# Nanobody variants against a CheW-like protein

The target is a CheW-like domain-containing protein from a Candidatus Parcubacteria bacterium.

Target sequence: MPIKVYKFILFHLADELWAMPLLPASQFIACEAITLIPGAPKNVLGLVYHGGKIISLLDTSGILSVRAKRANSRTCLVFDYQGDYYGLEVDSGNNTVKSKKIFTDRKKKNFNKYIKINKNKVYILDIETLWQQVKIYD

Starting nanobody, numbered sequentially rather than by an antibody scheme: QVQLVESGGGLVRPGGSLRLSCAASGSTFGIAAMGWYRQAPGKQRELVARIITPPLIYYADSVKGRFTISRDNAKNAVYLQMNSLKPEDTAVYYCNALQLGDKPTEYWGQGTQVTVSS

All structures and binding effects here are model predictions, and experiments might show something different.

## CDR2 and CDR3 contacts

The first variant changes the binder's Pro55 to Arg in CDR2, where the proline rests against target Lys135. Predicted affinity increases. Arg55 lies against target Trp131 instead, and binder Thr53 picks up target Tyr86, although binder Ile52 leaves target Leu47. The long side chain probably helps by reaching an aromatic surface that proline misses. This variant becomes the parent, the design on which further mutations are made.

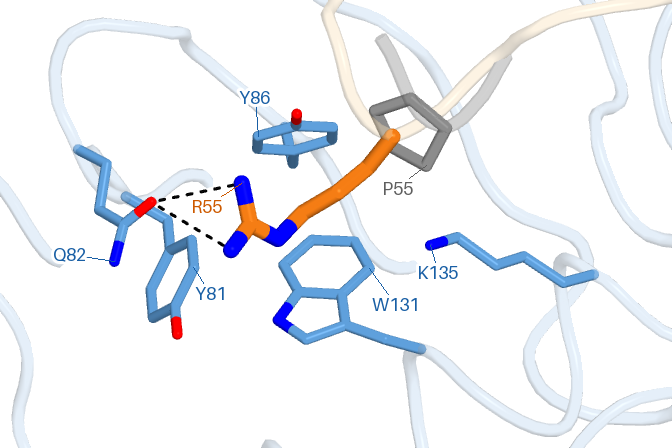
Pro55 to Arg near target Trp131 and Lys135, with the old side chain in gray, the new one in orange and target residues in blue. Only one of the repeated predictions is pictured each time, with dashes for its possible hydrogen bonds; the description keeps to bonds found in a majority of the models.

Next come three binder mutations together: Ile52 to Leu, Leu98 to Ile and Leu100 to Phe. In the parent, Ile52 touches target Ile37, Leu98 grazes target Thr35 and Leu47, and Leu100 covers target Thr35, Leu47, Tyr49 and Ile54. The combination is predicted to boost binding. Leu52 meets target Val44, Ile98 settles on target Ile37 and Pro38, and Phe100 covers the same patch as before with a broader side chain. A closer hydrophobic fit is plausible, though no single mutation can take the credit. All three are carried forward.

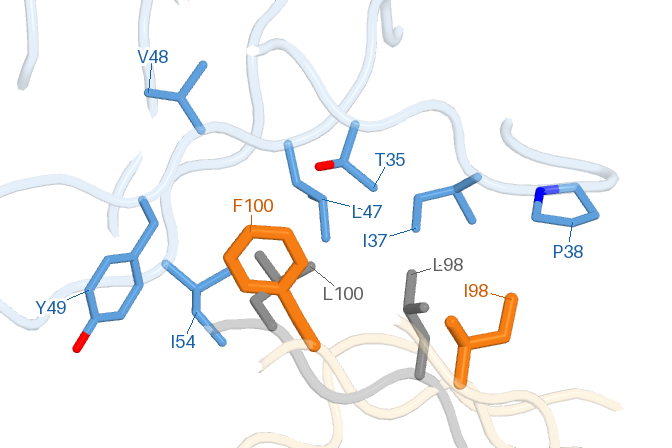
Leu100 to Phe and Leu98 to Ile, with target Thr35, Ile37, Pro38, Leu47, Tyr49 and Ile54.

Binder Arg50 hydrogen bonds to the backbone of target Pro38. A variant changes Arg50 to Pro, along with Leu52 to Ala and Phe100 to Tyr at the hydrophobic contacts just described. Predicted affinity decreases sharply, and the parent stays. The model cannot place this nanobody reliably, so there are no new contacts to interpret. Proline cannot donate that hydrogen bond and may distort its strand, while alanine offers less surface, but the cause is unresolved.

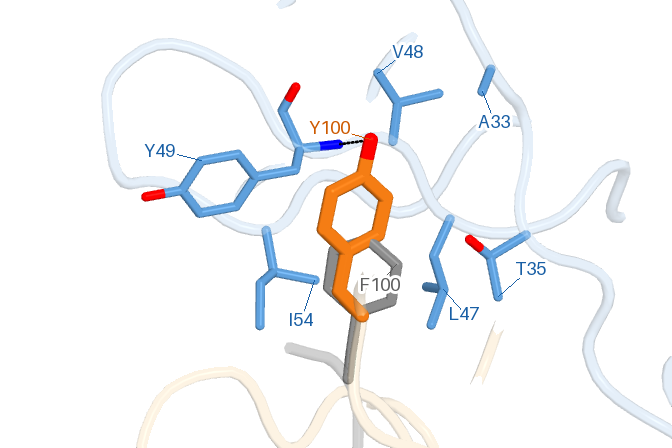
Phe100 to Tyr, with target Thr35, Leu47, Tyr49 and Ile54.

## Along CDR2

The binder's Tyr58, which leans on target Pro41, is changed on its own: Tyr58 to Lys. Predicted affinity is essentially unchanged, and the tyrosine is retained. Lys58 touches target Ala40, Pro41 and Asp138, and binder Arg50 adds contact with target Gly39. Lysine's hydrocarbon stem can apparently stand in for the ring, while its proximity to the acidic Asp138 brings no net gain.

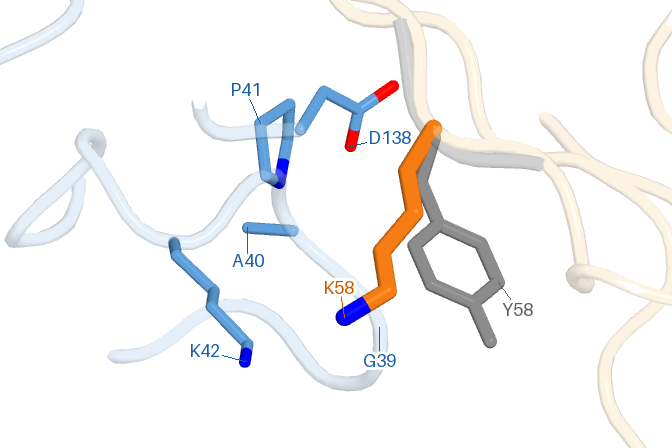
Tyr58 to Lys beside target Ala40, Pro41 and Asp138.

The following variant combines Pro54 to Ile, Arg55 to His and Ile98 to Asn. Binder Pro54 only brushes target Asp84, Arg55 lies on target Tyr86 and Trp131, and Ile98 sits on target Ile37 and Pro38. These mutations are predicted to diminish binding greatly and are dropped. Ile54 remains marginal, while His55 touches target Tyr81 and Trp131 and hydrogen bonds to Gln82. Binder Lys64 also forms a salt bridge with target Asp138. Asn98, however, hardly reaches its former partners. Placing a polar amide at that nonpolar site is a likely cost, though the other mutations may contribute.

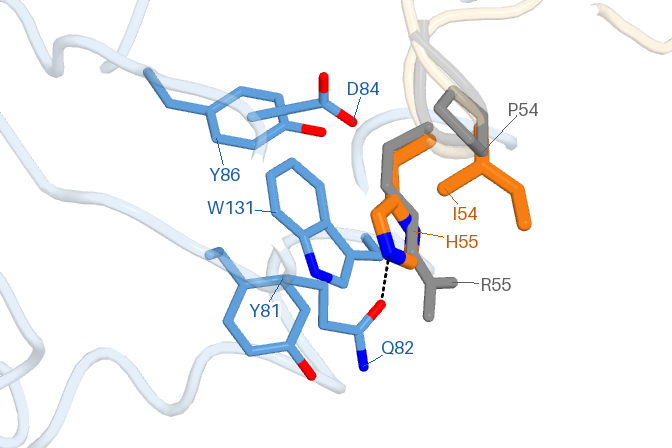
Arg55 to His and Pro54 to Ile, with target Tyr81, Gln82, Asp84, Tyr86 and Trp131.

Thr53 to Val is paired with Ile98 to Leu. The binder's threonine contacts target Asp84 and Tyr86 and hydrogen bonds to the latter, while the isoleucine rests on target Ile37 and Pro38. Predicted affinity decreases steeply, so neither mutation is kept. Val53 has the same neighbors but no hydroxyl for the hydrogen bond, and Leu98 merely skims Ile37. Both swaps preserve size, which suggests that the hydroxyl, the branching of the side chain, or both matter.

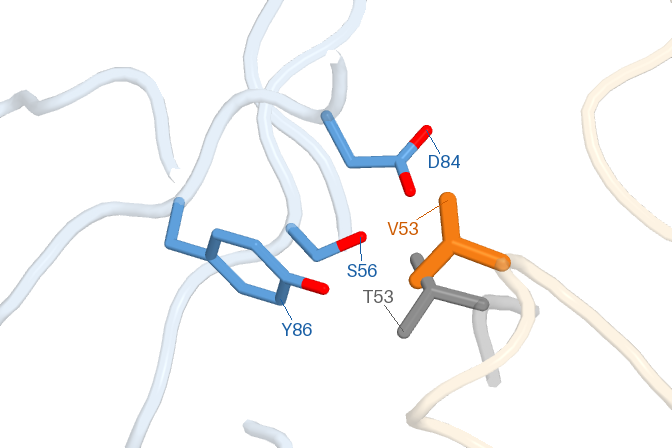
Thr53 to Val, with target Ser56, Asp84 and Tyr86.

A single binder mutation, Pro54 to Lys, revisits the faint contact with target Asp84. It is predicted to diminish binding, and the proline stays. Lys54 makes a salt bridge and a backbone hydrogen bond with Asp84, and also hydrogen bonds to the backbone of target Gln82. Elsewhere, binder Arg55 loses target Tyr86, binder Tyr58 loses target Pro41, and the binder's framework Leu47 loses target Gly39. Proline may hold CDR2 in a useful shape, and exposed polar bonds, which compete with water, may not repay the lost packing.

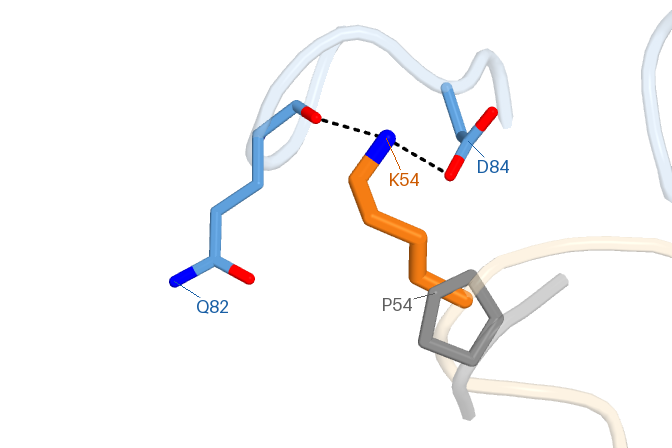
Pro54 to Lys beside target Gln82 and Asp84.

## The Thr35 edge and the aromatic patches

In CDR3, Pro104 to Asn replaces a binder residue that sits against target Thr35. The model shows no appreciable change in affinity, and the parent is unchanged. Asn104 hydrogen bonds to the backbone of target Leu36, apparently an even trade for the small packing contact.

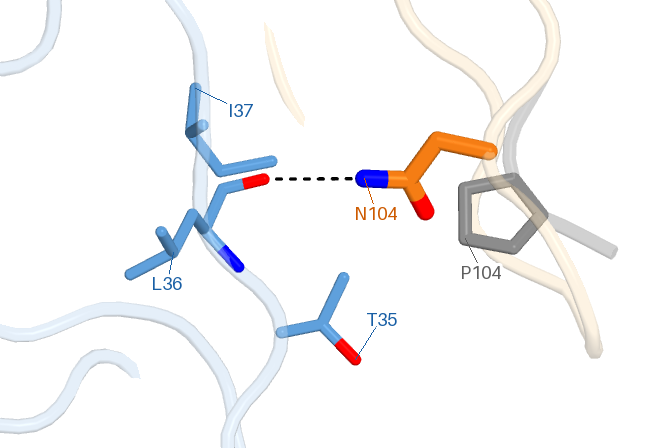
Pro104 to Asn, with target Thr35, Leu36 and Ile37.

Another variant joins Leu52 to Ser with Pro104 to Thr, altering the binder's contacts with target Val44 and Thr35, respectively. A large decrease in predicted affinity follows, and both are discarded. Ser52 has no lasting partner on the target, Thr104 scarcely meets Thr35, and binder Leu56 loses target Leu58. Since position 104 tolerates asparagine, the small polar serine in a hydrophobic region is the stronger suspect, though it is not tested alone.

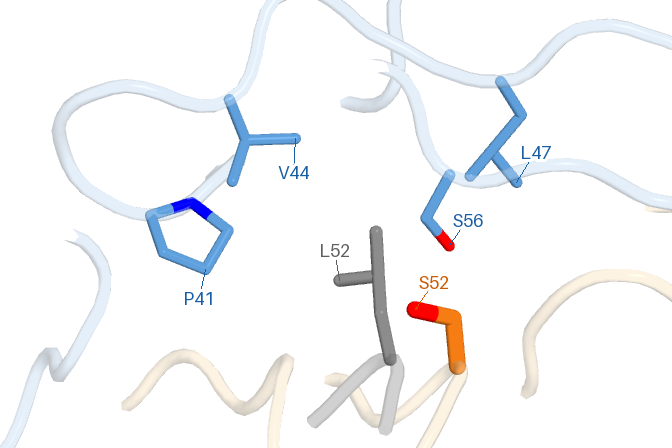
Leu52 to Ser, with target Pro41, Val44, Leu47 and Ser56.

Gly30 to His in CDR1 is tried with Arg55 to Gln. The binder's glycine makes only glancing contact with target Ile54, and the arginine lies on target Tyr86 and Trp131. Predicted affinity increases, making this variant the new parent. His30 rests on target Tyr49 and Ile54, while binder Ala32 gives up Ile54. Gln55 keeps the arginine's partners and adds target Tyr81. The imidazole probably covers surface that glycine leaves bare, and the neutral amide may fit better among aromatic rings, but their contributions cannot be separated.

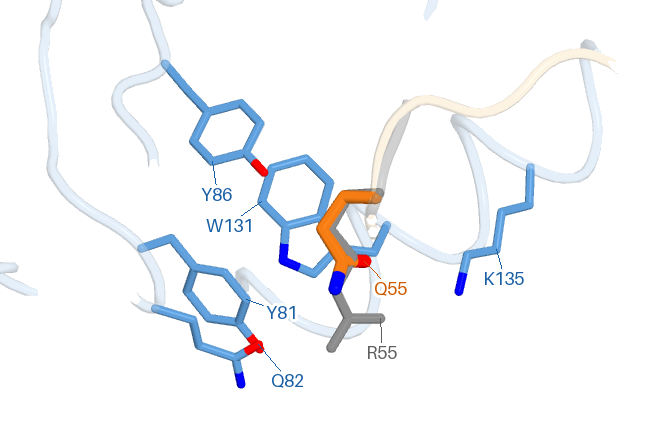
Arg55 to Gln, with target Tyr81, Tyr86 and Trp131.

The next pair is Leu52 to Met and Phe100 to Gln. In this parent, binder Leu52 only lightly touches target Pro41, Val44, Leu47 and Ser56, while Phe100 still covers target Thr35, Leu47, Tyr49 and Ile54. The pair is predicted to diminish binding and is set aside. Met52 packs more fully, against target Ile37, Val44 and Leu47. Gln100 hydrogen bonds to Thr35 and keeps Ile54 but loses target Leu47 and Tyr49. That lost hydrophobic coverage is the likelier cause.

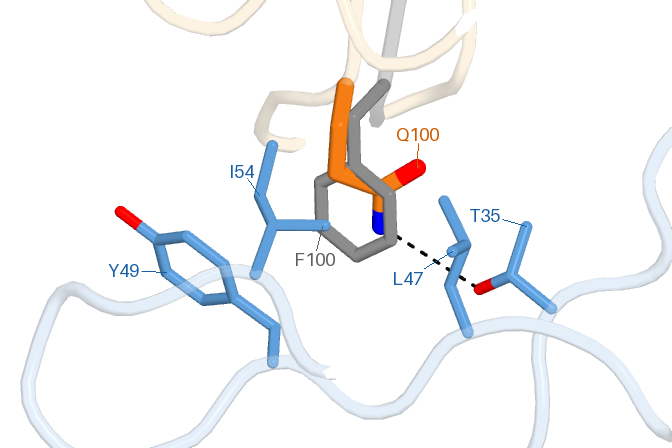
Phe100 to Gln, with target Thr35, Leu47, Tyr49 and Ile54.

A further variant makes His30 to Gly, Gln55 to Gly and Ile98 to Leu. These binder residues respectively contact target Tyr49 and Ile54, the aromatic cluster of Tyr81, Tyr86 and Trp131, and Ile37 and Pro38. Predicted affinity decreases markedly, so the parent stands. Both glycines barely reach the target, and Leu98 holds Ile37 without Pro38. Thinning the packing at several sites at once probably accounts for the size of the loss.

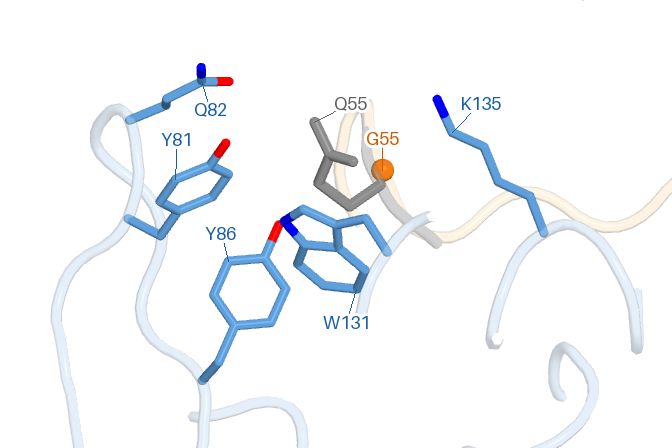
Gln55 to Gly, with target Tyr81, Tyr86 and Trp131.

## Around target Val44 and the Pro38 loop

Leu52 to Tyr, Leu56 to Phe and Tyr58 to Gly are made together in CDR2. Binder Leu52 sits loosely near target Val44, Leu56 nestles against target Val44, Leu58 and Tyr86, and Tyr58 leans on target Pro41. The variant is predicted to diminish binding severely and is not kept. No dependable bound arrangement emerges. The added rings may crowd a space suited to leucines, and glycine removes a packing side chain, but neither explanation can be checked against contacts.

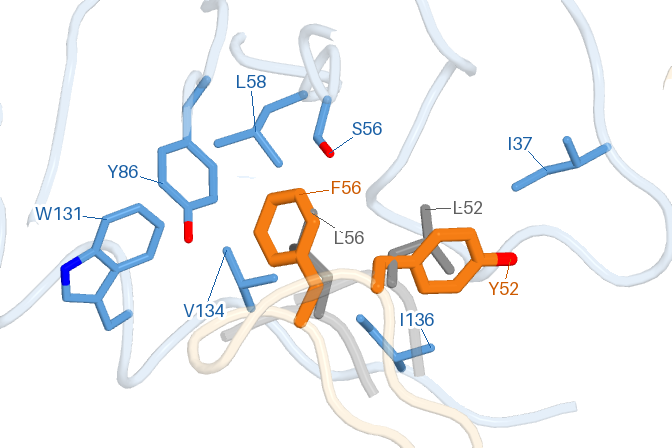
Leu56 to Phe and Leu52 to Tyr, with target Ile37, Ser56, Leu58, Tyr86 and Val134.

Ala33 to Met lengthens a CDR1 residue that just grazes target Ile37. Predicted affinity decreases, and the alanine remains. Met33 reaches target Ala40, but binder Arg50 shifts its backbone hydrogen bond from target Pro38 to Gly39. Binder Leu47 and Tyr58 also lose their contacts with this loop. The extra bulk seems to disturb how the loop sits against the nanobody.

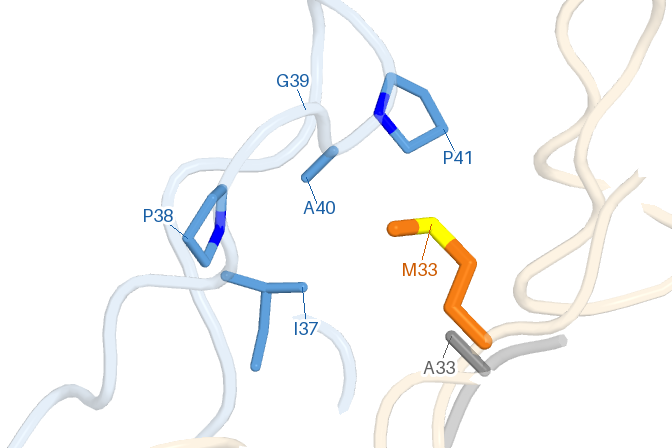
Ala33 to Met beside the target loop from Ile37 to Pro41.

Leu56 to Met changes only the binder residue lying against target Val44, Leu58 and Tyr86. Predicted affinity decreases substantially, so leucine is retained. Met56 touches the same residues, and the contacts do not explain the result. One possibility is that branched leucine fills this site more snugly than a flexible, unbranched chain.

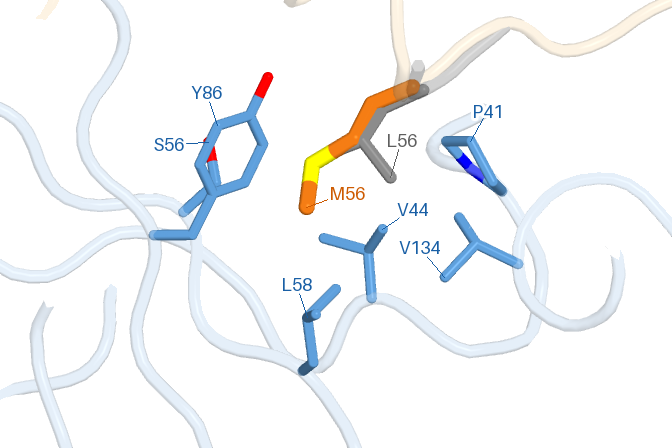
Leu56 to Met, with target Val44, Leu58 and Tyr86.

The same site features in a variant with Thr53 to Asn, Leu56 to Tyr and Pro104 to Met. Alongside the leucine's packing, this alters the binder's hydrogen bond to target Tyr86 and its contact with target Thr35. The set is predicted to diminish binding heavily and is dropped. The model finds no trustworthy placement for the nanobody. Given the result with methionine, a bulky tyrosine at position 56 is a reasonable suspect, as is the loss of Thr53.

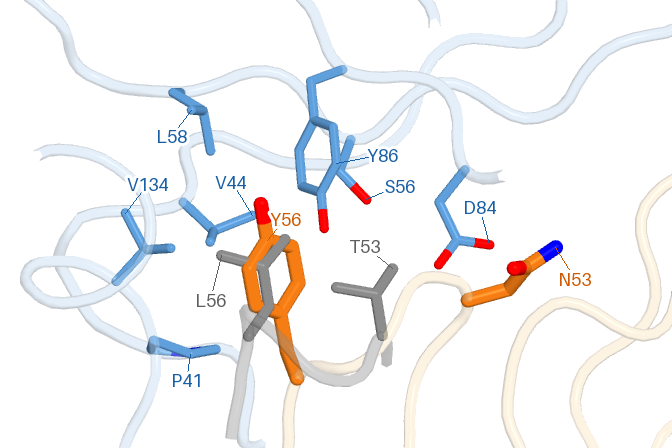
Leu56 to Tyr and Thr53 to Asn, with target Val44, Leu58, Asp84 and Tyr86.

His30 to Trp accompanies Arg50 to Glu. The binder's histidine rests on target Tyr49 and Ile54, and the arginine hydrogen bonds to the backbone of target Pro38. Predicted affinity decreases, leaving the parent in place. Trp30 keeps the same partners, while Glu50 touches target Gly39 and hydrogen bonds to the backbone of Ala40. Arginine can donate to a backbone carbonyl whereas glutamate normally accepts from an NH, so the new bond may be a poorer substitute. The larger ring could also be responsible.

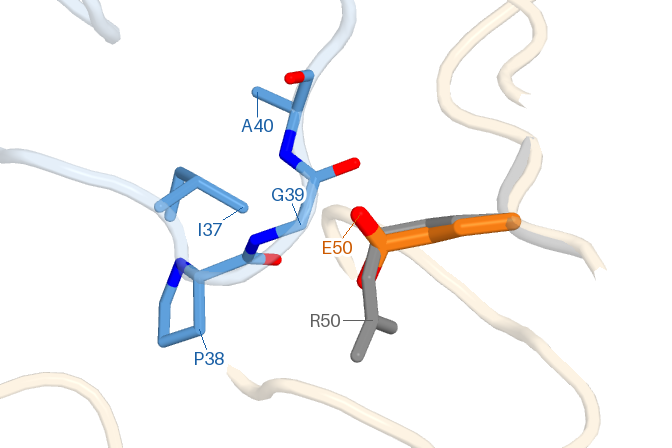
Arg50 to Glu, with target Pro38, Gly39 and Ala40.

Ala33 to Asn and Glu106 to Tyr replace binder residues that lightly brush target Ile37 and Pro38, respectively. Together they are predicted to diminish binding and are not adopted. Both new side chains pack against those partners, and binder Arg71 gains a salt bridge with target Asp84. However, binder Ile98 loses Ile37 and Pro38, and His30 loses target Ile54. The larger residues appear to displace existing contacts that are worth more.

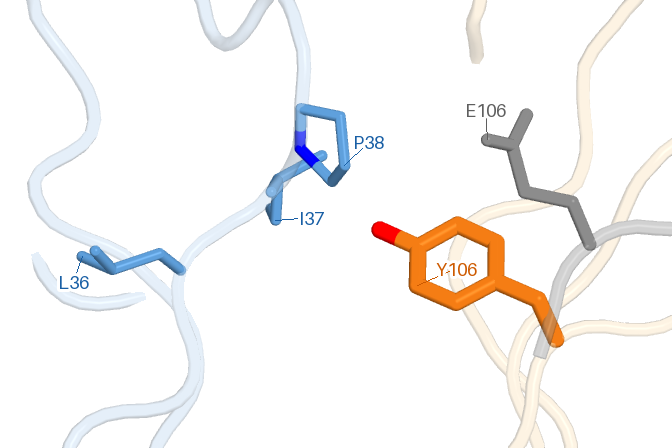
Glu106 to Tyr, with target Leu36, Ile37 and Pro38.

## What this target wants from a binder

The best design overall carries Gly30 to His, Ile52 to Leu, Pro55 to Gln, Leu98 to Ile and Leu100 to Phe. Its predicted affinity is far higher than that of the starting nanobody, and its interface is modelled with confidence.

Final sequence: QVQLVESGGGLVRPGGSLRLSCAASGSTFHIAAMGWYRQAPGKQRELVARILTPQLIYYADSVKGRFTISRDNAKNAVYLQMNSLKPEDTAVYYCNAIQFGDKPTEYWGQGTQVTVSS

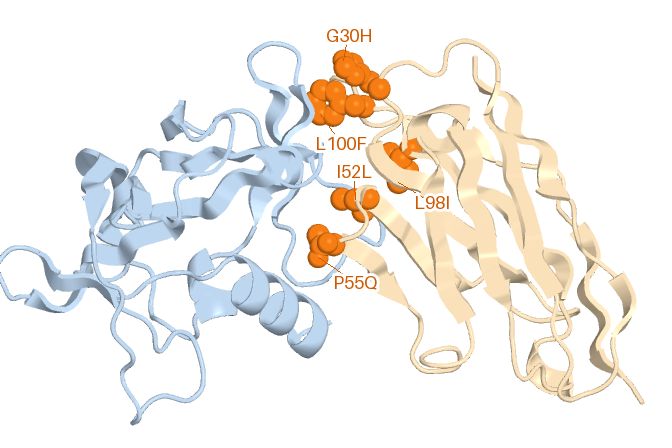
The whole final complex, with the target in pale blue, the binder in pale orange and the side chains that differ from the start as orange spheres.

The predictions favor well-fitted packing supported by selected hydrogen bonds. Binder position 56 is best served by leucine against target Val44, Leu58 and Tyr86, with an aliphatic residue nearby at 52. Position 100 favors a broad hydrophobic side chain over target Thr35, Leu47, Tyr49 and Ile54, with His30 covering the same patch from CDR1. Isoleucine suits position 98 against target Ile37 and Pro38. Position 55 favors a side chain long enough to reach the aromatic cluster around target Trp131, as glutamine or arginine does. Thr53 and Arg50 supply hydrogen bonds to target Tyr86 and the Pro38 backbone. Many of these preferences rest on combined mutations, so they are less certain than the one for Leu56.

Positions 58 and 104 accept lysine and asparagine, respectively, without predicted gain. The predictions argue against enlarging Ala33, replacing Pro54 or Leu56, and putting small or polar residues at 52, 98 or 100. Above all, they disfavor gaining a salt bridge or hydrogen bond at the expense of packing that already fits.